The target was a DUF982 domain-containing protein from Rhizobium calliandrae, possibly a single domain of the full protein. Its binding site was a mainly helical surface, with hydrophobic side chains lying among acidic and basic ones.

Target sequence: MGQQWWDHSVTIQSAKPARLVTITSTERAAEFMLFEWSGKRGGKAFKAAKQSLIDARDGKASIDAARTAFLAAAEEAGIFFRH

The starting design was a 73-residue minibinder that met this site with two helices.

Starting sequence: SSEYRRQVRENKAYKRTLVSIAFAIYRALRSGRVSGKEERSLKRRLIAVAMLLLKTELRINALQEAIAAIAAQ

Backbone model:
Amino acid sequence: MGQQWWDHSVTIQSAKPARLVTITSTERAAEFMLFEWSGKRGGKAFKAAKQSLIDARDGKASIDAARTAFLAAAEEAGIFFRH
Amino acid sequence: SSEYRRQVRENKAYKRTLVSIAFAIYRALRSGRVSGKEERSLKRRLIAVAMLLLKTELRINALQEAIAAIAAQ
């Protein structure tokens, strides 16, 4: 299955490596949340973002909704990002 | 309920297995010893494992919320 590409990327501070990386797909956002997340993981926006990424992959939510939820999670966690 | 608690244990064990697989793939990709077709295949596998991990985490959370709701009755 191919990746769900985002029309607008997000540049975000990764914990590993400790530098800015660019997120261009739903699947890469999921990978980032699992392995490169530098902030809190238990918040409401973090949980909502995980669900929205799955829903977007399953066709139950839009790609833009998933991207928006991912950014809300980053904001909740206090992680620096540009979009 | 004992069924929900059992399912939590089973899903946590599955999660541990998936994490082990994901880190093995991640280390292989960072080793510099993989390129071309093999690298693309490992990246696809890592993405697939990441999606399974995400689903498993959501399932564990939902089960734990159900346990907490029952305990609050």

All structures and binding effects described here were computed, not measured. Each round altered the binder and compared it with the baseline, the best design up to then.

## Round 1: position 65

The first swap was E to Y at position 65, in helix 2, where the glutamate had no steady target contact. Computed binding stayed about level, and the baseline was kept. The tyrosine found no partner either. Elsewhere, binder L53 lost its packing on target F35, and binder L58 on target K50, at no evident cost.

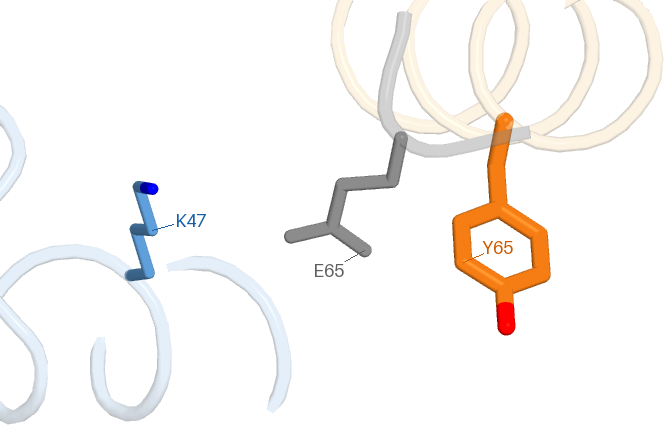
E to Y at position 65 near target K47, with the old side chain gray, the new one orange and the target's residues blue. These views use one predicted model apiece and draw its polar contacts as dashes; the text goes by what most predictions agree on, which may be fewer bonds.

## Round 2: position 57

Binder E57, in helix 2, formed a salt bridge with target K50. Swapping E to F at position 57 brought a predicted loss and was dropped. The phenylalanine packed against target L34, which apparently did not compensate for leaving the lysine without this polar partner.

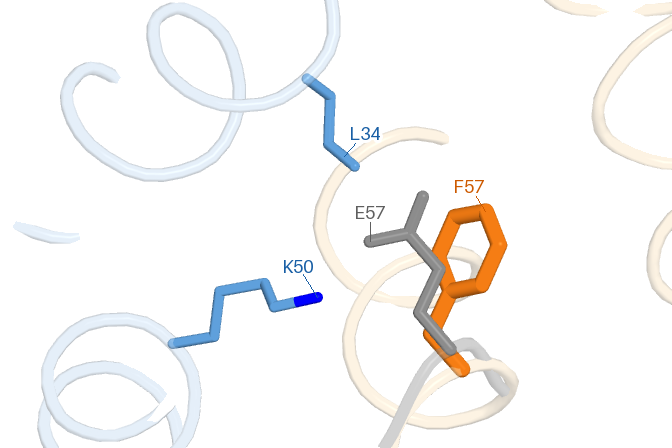
E to F at position 57, with target L34 and K50.

## Round 3: position 54

Next came L to Y at position 54, where the helix 2 leucine nestled among target L34, K50, L53 and I54. The variant came out behind in the prediction and was discarded. It could not be placed reliably on the target, perhaps because tyrosine's hydroxyl suited this largely hydrophobic pocket poorly.

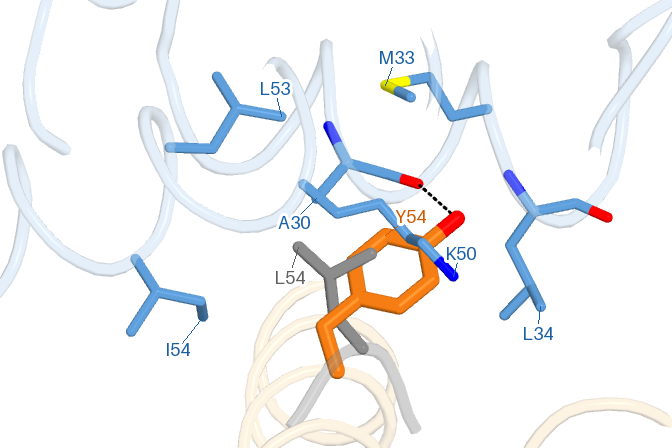
L to Y at position 54, with target A30, M33, L34, K50, L53 and I54.

## Round 4: position 23

In helix 1, binder F23 rested against target F35. The swap of F to H at position 23 was expected to enhance affinity, and it entered the baseline. The smaller, more polar histidine made no steady target contact in this model, so the contacts did not explain the result.

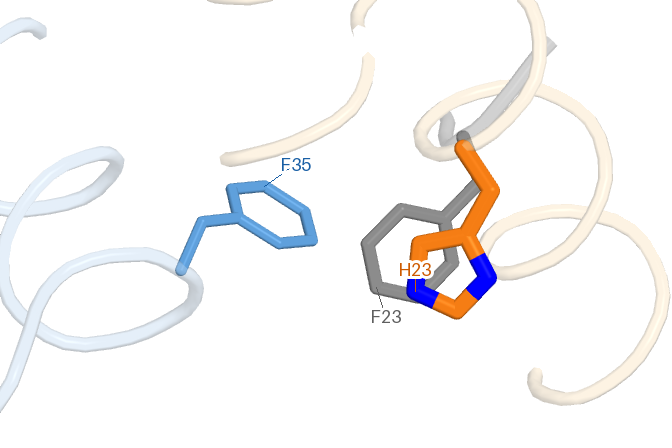
F to H at position 23, beside target F35.

## Round 5: position 61

N to D at position 61 replaced a helix 2 asparagine that only grazed target K47. Computed binding went up sharply, and the swap was carried forward.

The aspartate formed a salt bridge with target K50. A negative charge beside these lysines plausibly helped, though the bridge may not have been the whole explanation, since other contacts shifted too. Binder A50 and M51 lost their packing on target E31 and E27, respectively, and binder K55 lost a salt bridge to target D58.

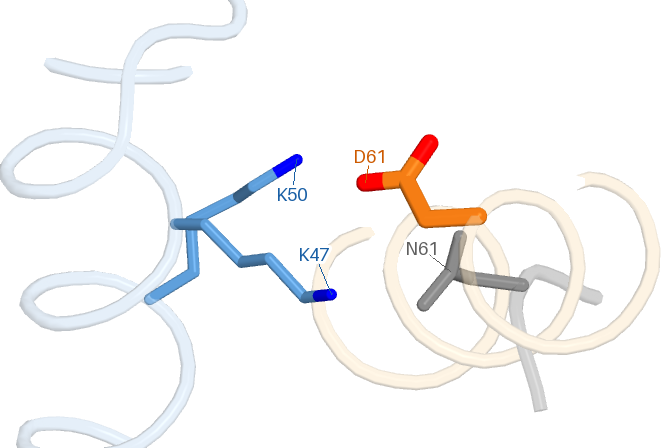
N to D at position 61, with target K47 and K50.

## Round 6: position 57

Binder E57 now formed salt bridges with both R41 and K50 of the target. Swapping E to R at position 57 produced a large predicted loss, so the glutamate stayed. The arginine held no steady contact, and binder L54 slipped off target A30. The likely cause was that reversing the charge turned attraction to these basic residues into repulsion.

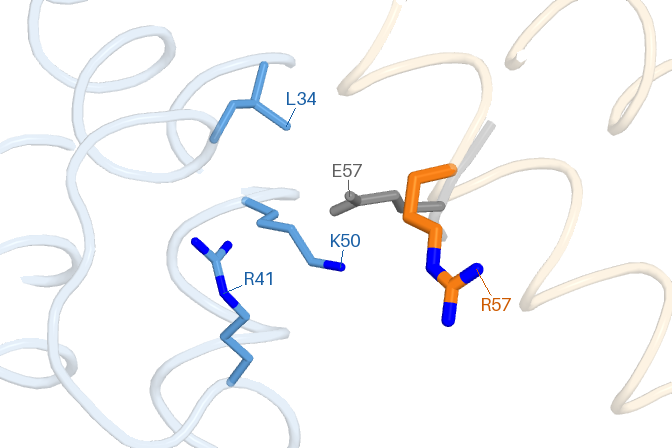
E to R at position 57, with target L34, R41 and K50.

## Round 7: positions 26 and 47

This round combined Y to I at position 26 with I to T at position 47. The helix 1 tyrosine had only brushed target E31, F35 and E36, while the helix 2 isoleucine lay against target Q3 and E27. The pair came out ahead in the prediction and became the baseline.

Binder I26 packed on target F35, and binder T47 kept the contact with target E27 but not Q3. A nonpolar partner for the ring may have helped, as may a more polar neighbor for the glutamate, but neither swap was tested alone.

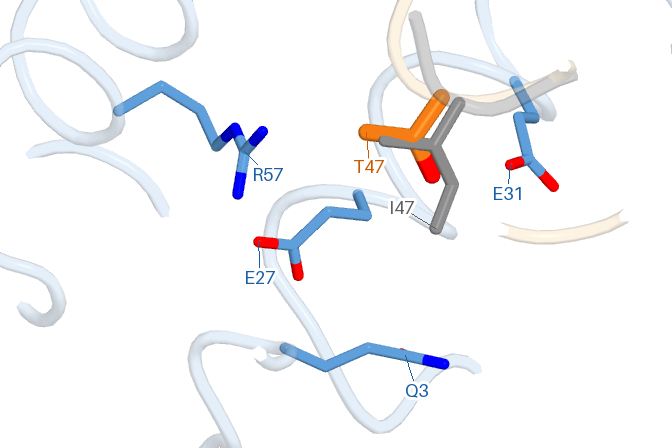
I to T at position 47, with target Q3, E27, E31 and R57.

## Round 8: position 50

Binder A50, in helix 2, scarcely reached target E31 and L34. The swap of A to L at position 50 gave a predicted gain and was adopted. Leucine packed against both residues, probably filling space that alanine had left empty.

Helix 1 also engaged more fully: binder V19 met target F35, I26 met target E31, and R30 formed a salt bridge with that same glutamate. Meanwhile, binder L46, L53 and L54 lost their packing on target E31, F35 and A30, respectively.

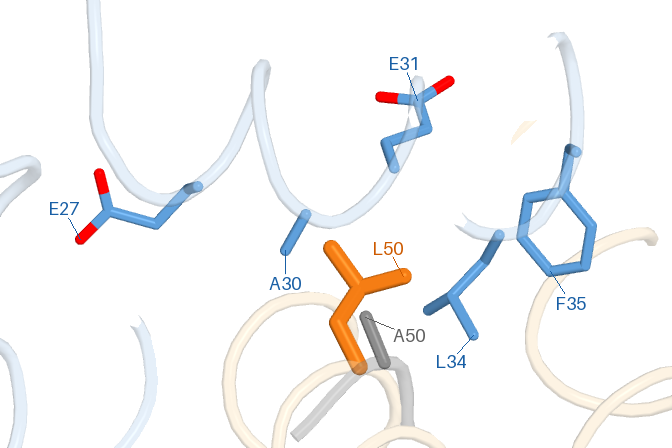
A to L at position 50, with target E27, A30, E31, L34 and F35.

## Round 9: position 58

L to Y at position 58 replaced a helix 2 leucine that lay against target K47, K50 and Q51. This was expected to hurt binding, and the baseline stood. The tyrosine made only a glancing contact with target Q51, suggesting that its large, rigid ring could not settle where leucine had.

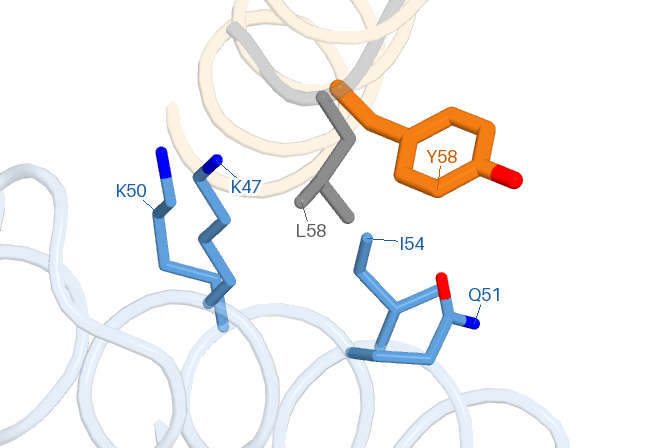
L to Y at position 58, with target K47, K50, Q51 and I54.

## Round 10: position 61

Binder D61 packed on target K47 and paired with target K50. Swapping D to A at position 61 left computed binding about the same, and aspartate was retained. Alanine made no steady contact, so the salt bridge appeared dispensable in this baseline. The earlier predicted gain may have owed something to removing asparagine, or the intervening swaps may have made the bridge matter less.

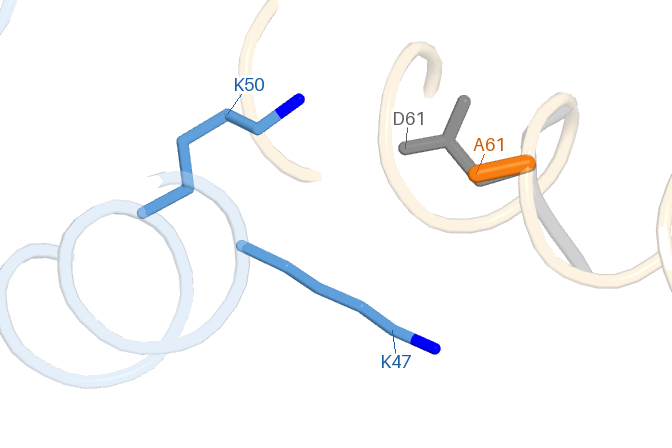
D to A at position 61, with target K47 and K50.

## Round 11: position 37

The swap of K to R at position 37 involved a helix 2 residue with no steady target contact. Predicted affinity hardly moved, and the baseline was unchanged. Arginine preserved the charge and likewise stayed clear of the target.

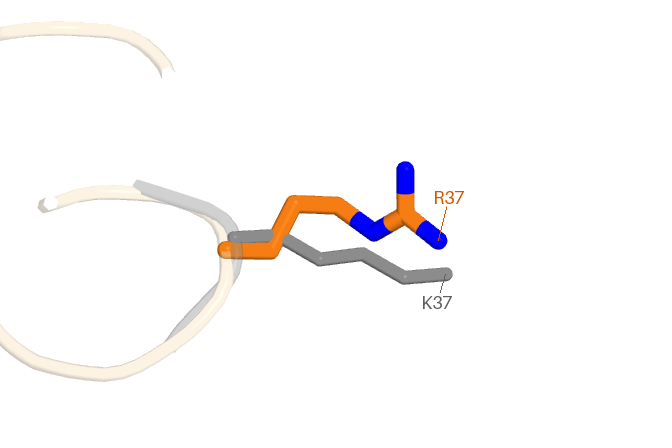
K to R at position 37, with no target residue near enough to be drawn.

## Round 12: positions 23 and 26

H to F at position 23 was paired with I to M at position 26. By now the histidine packed on target F35, and the isoleucine on target E31 and F35. The variant drew level in the prediction and was not adopted. Both new side chains kept their predecessors' contacts, suggesting some latitude around target F35, although opposing effects could have canceled.

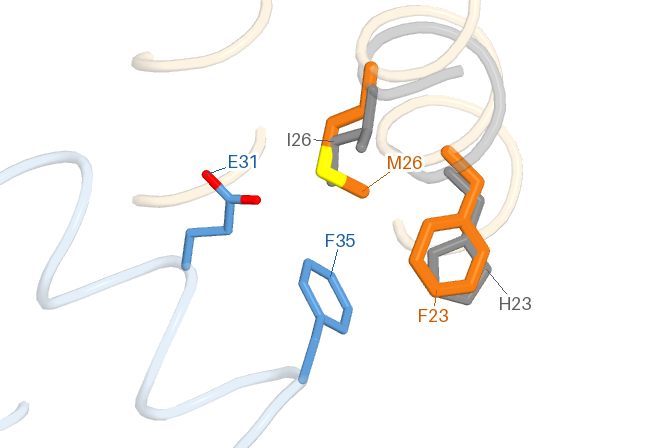
H to F at position 23 and I to M at position 26, with target E31 and F35.

## Round 13: position 54

L to F at position 54 changed the leucine seated among target L34, K50, L53 and I54. There was no clear predicted gain or loss, so leucine remained.

Phenylalanine kept those contacts and also reached target A30 and M33. Binder L50 gained packing on target A30 and binder M51 on target I54, but binder E57 left target L34 and binder D61 lost its bridge to target K50. The pocket evidently had room for a ring, which pointed to the hydroxyl as tyrosine's likely problem.

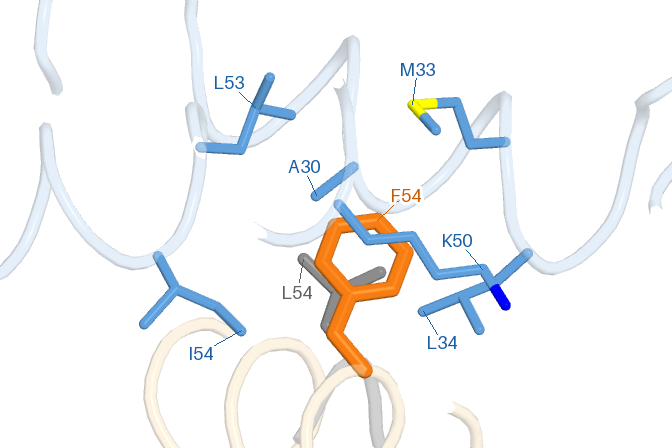
L to F at position 54, with target A30, M33, L34, K50, L53 and I54.

## Round 14: position 55

Binder K55, in helix 2, leaned on target I54. With K to W at position 55, computed binding fell steeply, and the swap was rejected. The binder took a different pose, with tryptophan against target T26, E27, A30, L53 and R57. The bulky ring probably found these contacts at the expense of the original fit.

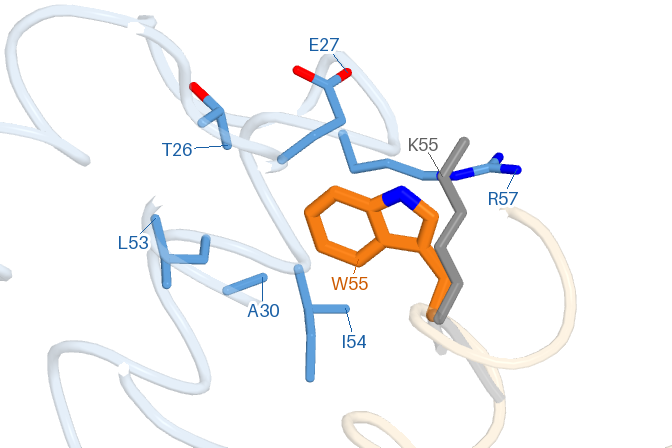
K to W at position 55, with the old binder laid onto the new pose near target T26, E27, A30, L53, I54 and R57.

## Round 15: position 58

L to V at position 58 shortened the side chain lying on target K47, K50 and Q51. The prediction was essentially unchanged, and the baseline held.

Valine only skimmed target K50, Q51 and I54, while binder L54 gained packing on target A30 and binder E57 on target K50. The binder also lost its R30 bridge to target E31 and its T47 contact with target R57, and its K15 approached the like-charged target R41. A smaller side chain seemed easier to accommodate here than a ring.

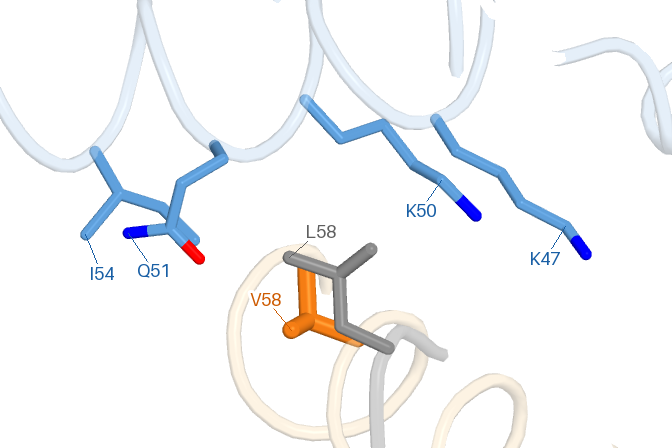
L to V at position 58, with target K47, K50, Q51 and I54.

## Round 16: position 65

In this baseline, binder E65 formed a salt bridge with target K47. Swapping E to Q at position 65 made little difference to computed binding and was not kept. The neutral glutamine barely reached the lysine, implying that this peripheral bridge contributed little.

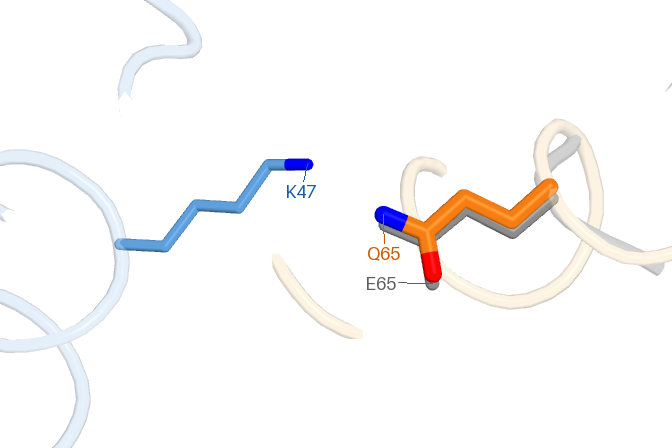
E to Q at position 65, beside target K47.

## Round 17: positions 53 and 61

L to P at position 53 accompanied D to Y at position 61, both in helix 2. The leucine had packed on target L34, and the aspartate had engaged target K47 and K50. Together the swaps were expected to reduce affinity greatly, and both were dropped. No reliable pose emerged. Proline interrupts a helix's backbone hydrogen bonding and was a plausible cause, but its effect could not be separated from tyrosine's.

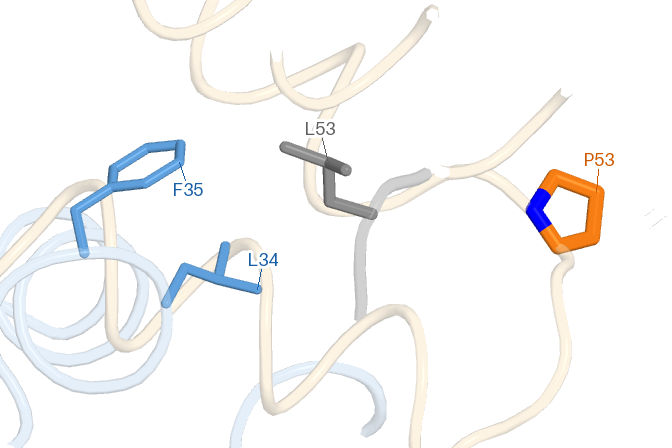
L to P at position 53, with the variant laid onto the earlier design's pose near target L34 and F35.

## Round 18: position 43

K to E at position 43 reversed the charge of a helix 2 residue that just brushed target Q3. The variant finished roughly even in the prediction, leaving the baseline in place. Glutamate made no steady contact, consistent with a position at the fringe of the interface.

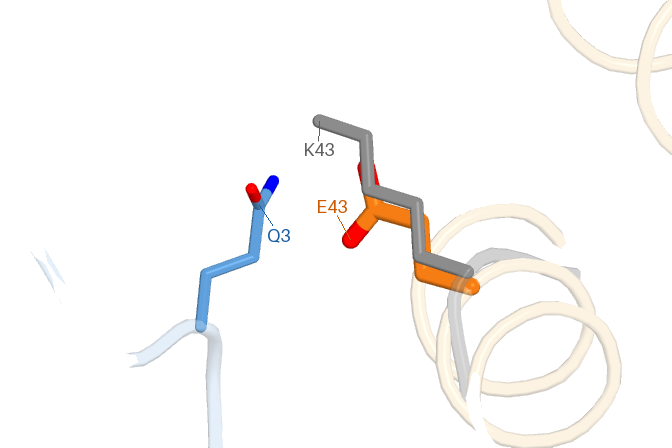
K to E at position 43, near target Q3.

## Round 19: position 57

Binder E57 packed on target L34 and formed a salt bridge with target K50. After the swap of E to T at position 57, computed binding was much the same, and glutamate was kept. Threonine hydrogen-bonded to target K50, and binder L54 regained target A30. Set beside phenylalanine and arginine, this suggested that the lysine needed a polar partner here, though not necessarily a negative one.

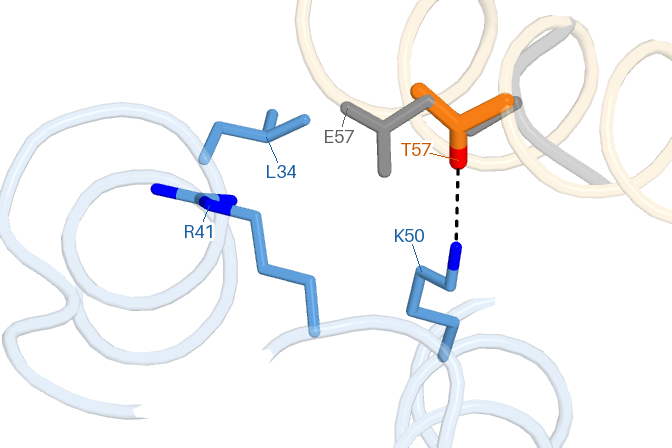
E to T at position 57, with target L34, R41 and K50.

## The resulting design

The best design overall came from round 8 and carried H23, I26, T47, L50 and D61 in place of the starting residues. It came out far ahead of the starting design in the prediction, and its interface was modelled with confidence.

Final sequence: SSEYRRQVRENKAYKRTLVSIAHAIIRALRSGRVSGKEERSLKRRLTAVLMLLLKTELRIDALQEAIAAIAAQ

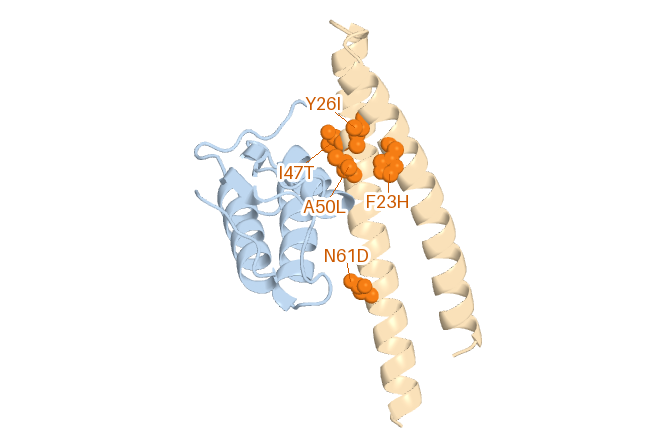
The final complex, with the target pale blue, the binder pale orange and the side chains that differ from the start as orange spheres.

The predictions favored a hydrophobic core on helix 2, with binder L50, L53 and L54 covering target L34. Leucine was preferred to alanine at position 50, and position 54 accepted leucine or phenylalanine. Position 58 suited an aliphatic side chain, leucine or valine. On helix 1, binder V19, A22, H23 and I26 gathered around target F35, while binder R30 paired with target E31 and, from helix 2, binder T47 met target E27 and R57.

Facing target K50, the predictions favored a hydrogen-bond acceptor at binder position 57, either glutamate or threonine. Position 61 did better with aspartate than asparagine, although alanine later served about as well. Binder positions 37, 43 and 65 were indifferent to the swaps tried.

The predictions weighed against arginine or phenylalanine at position 57, tyrosine at 54 or 58, tryptophan at 55, and proline at 53 combined with tyrosine at 61.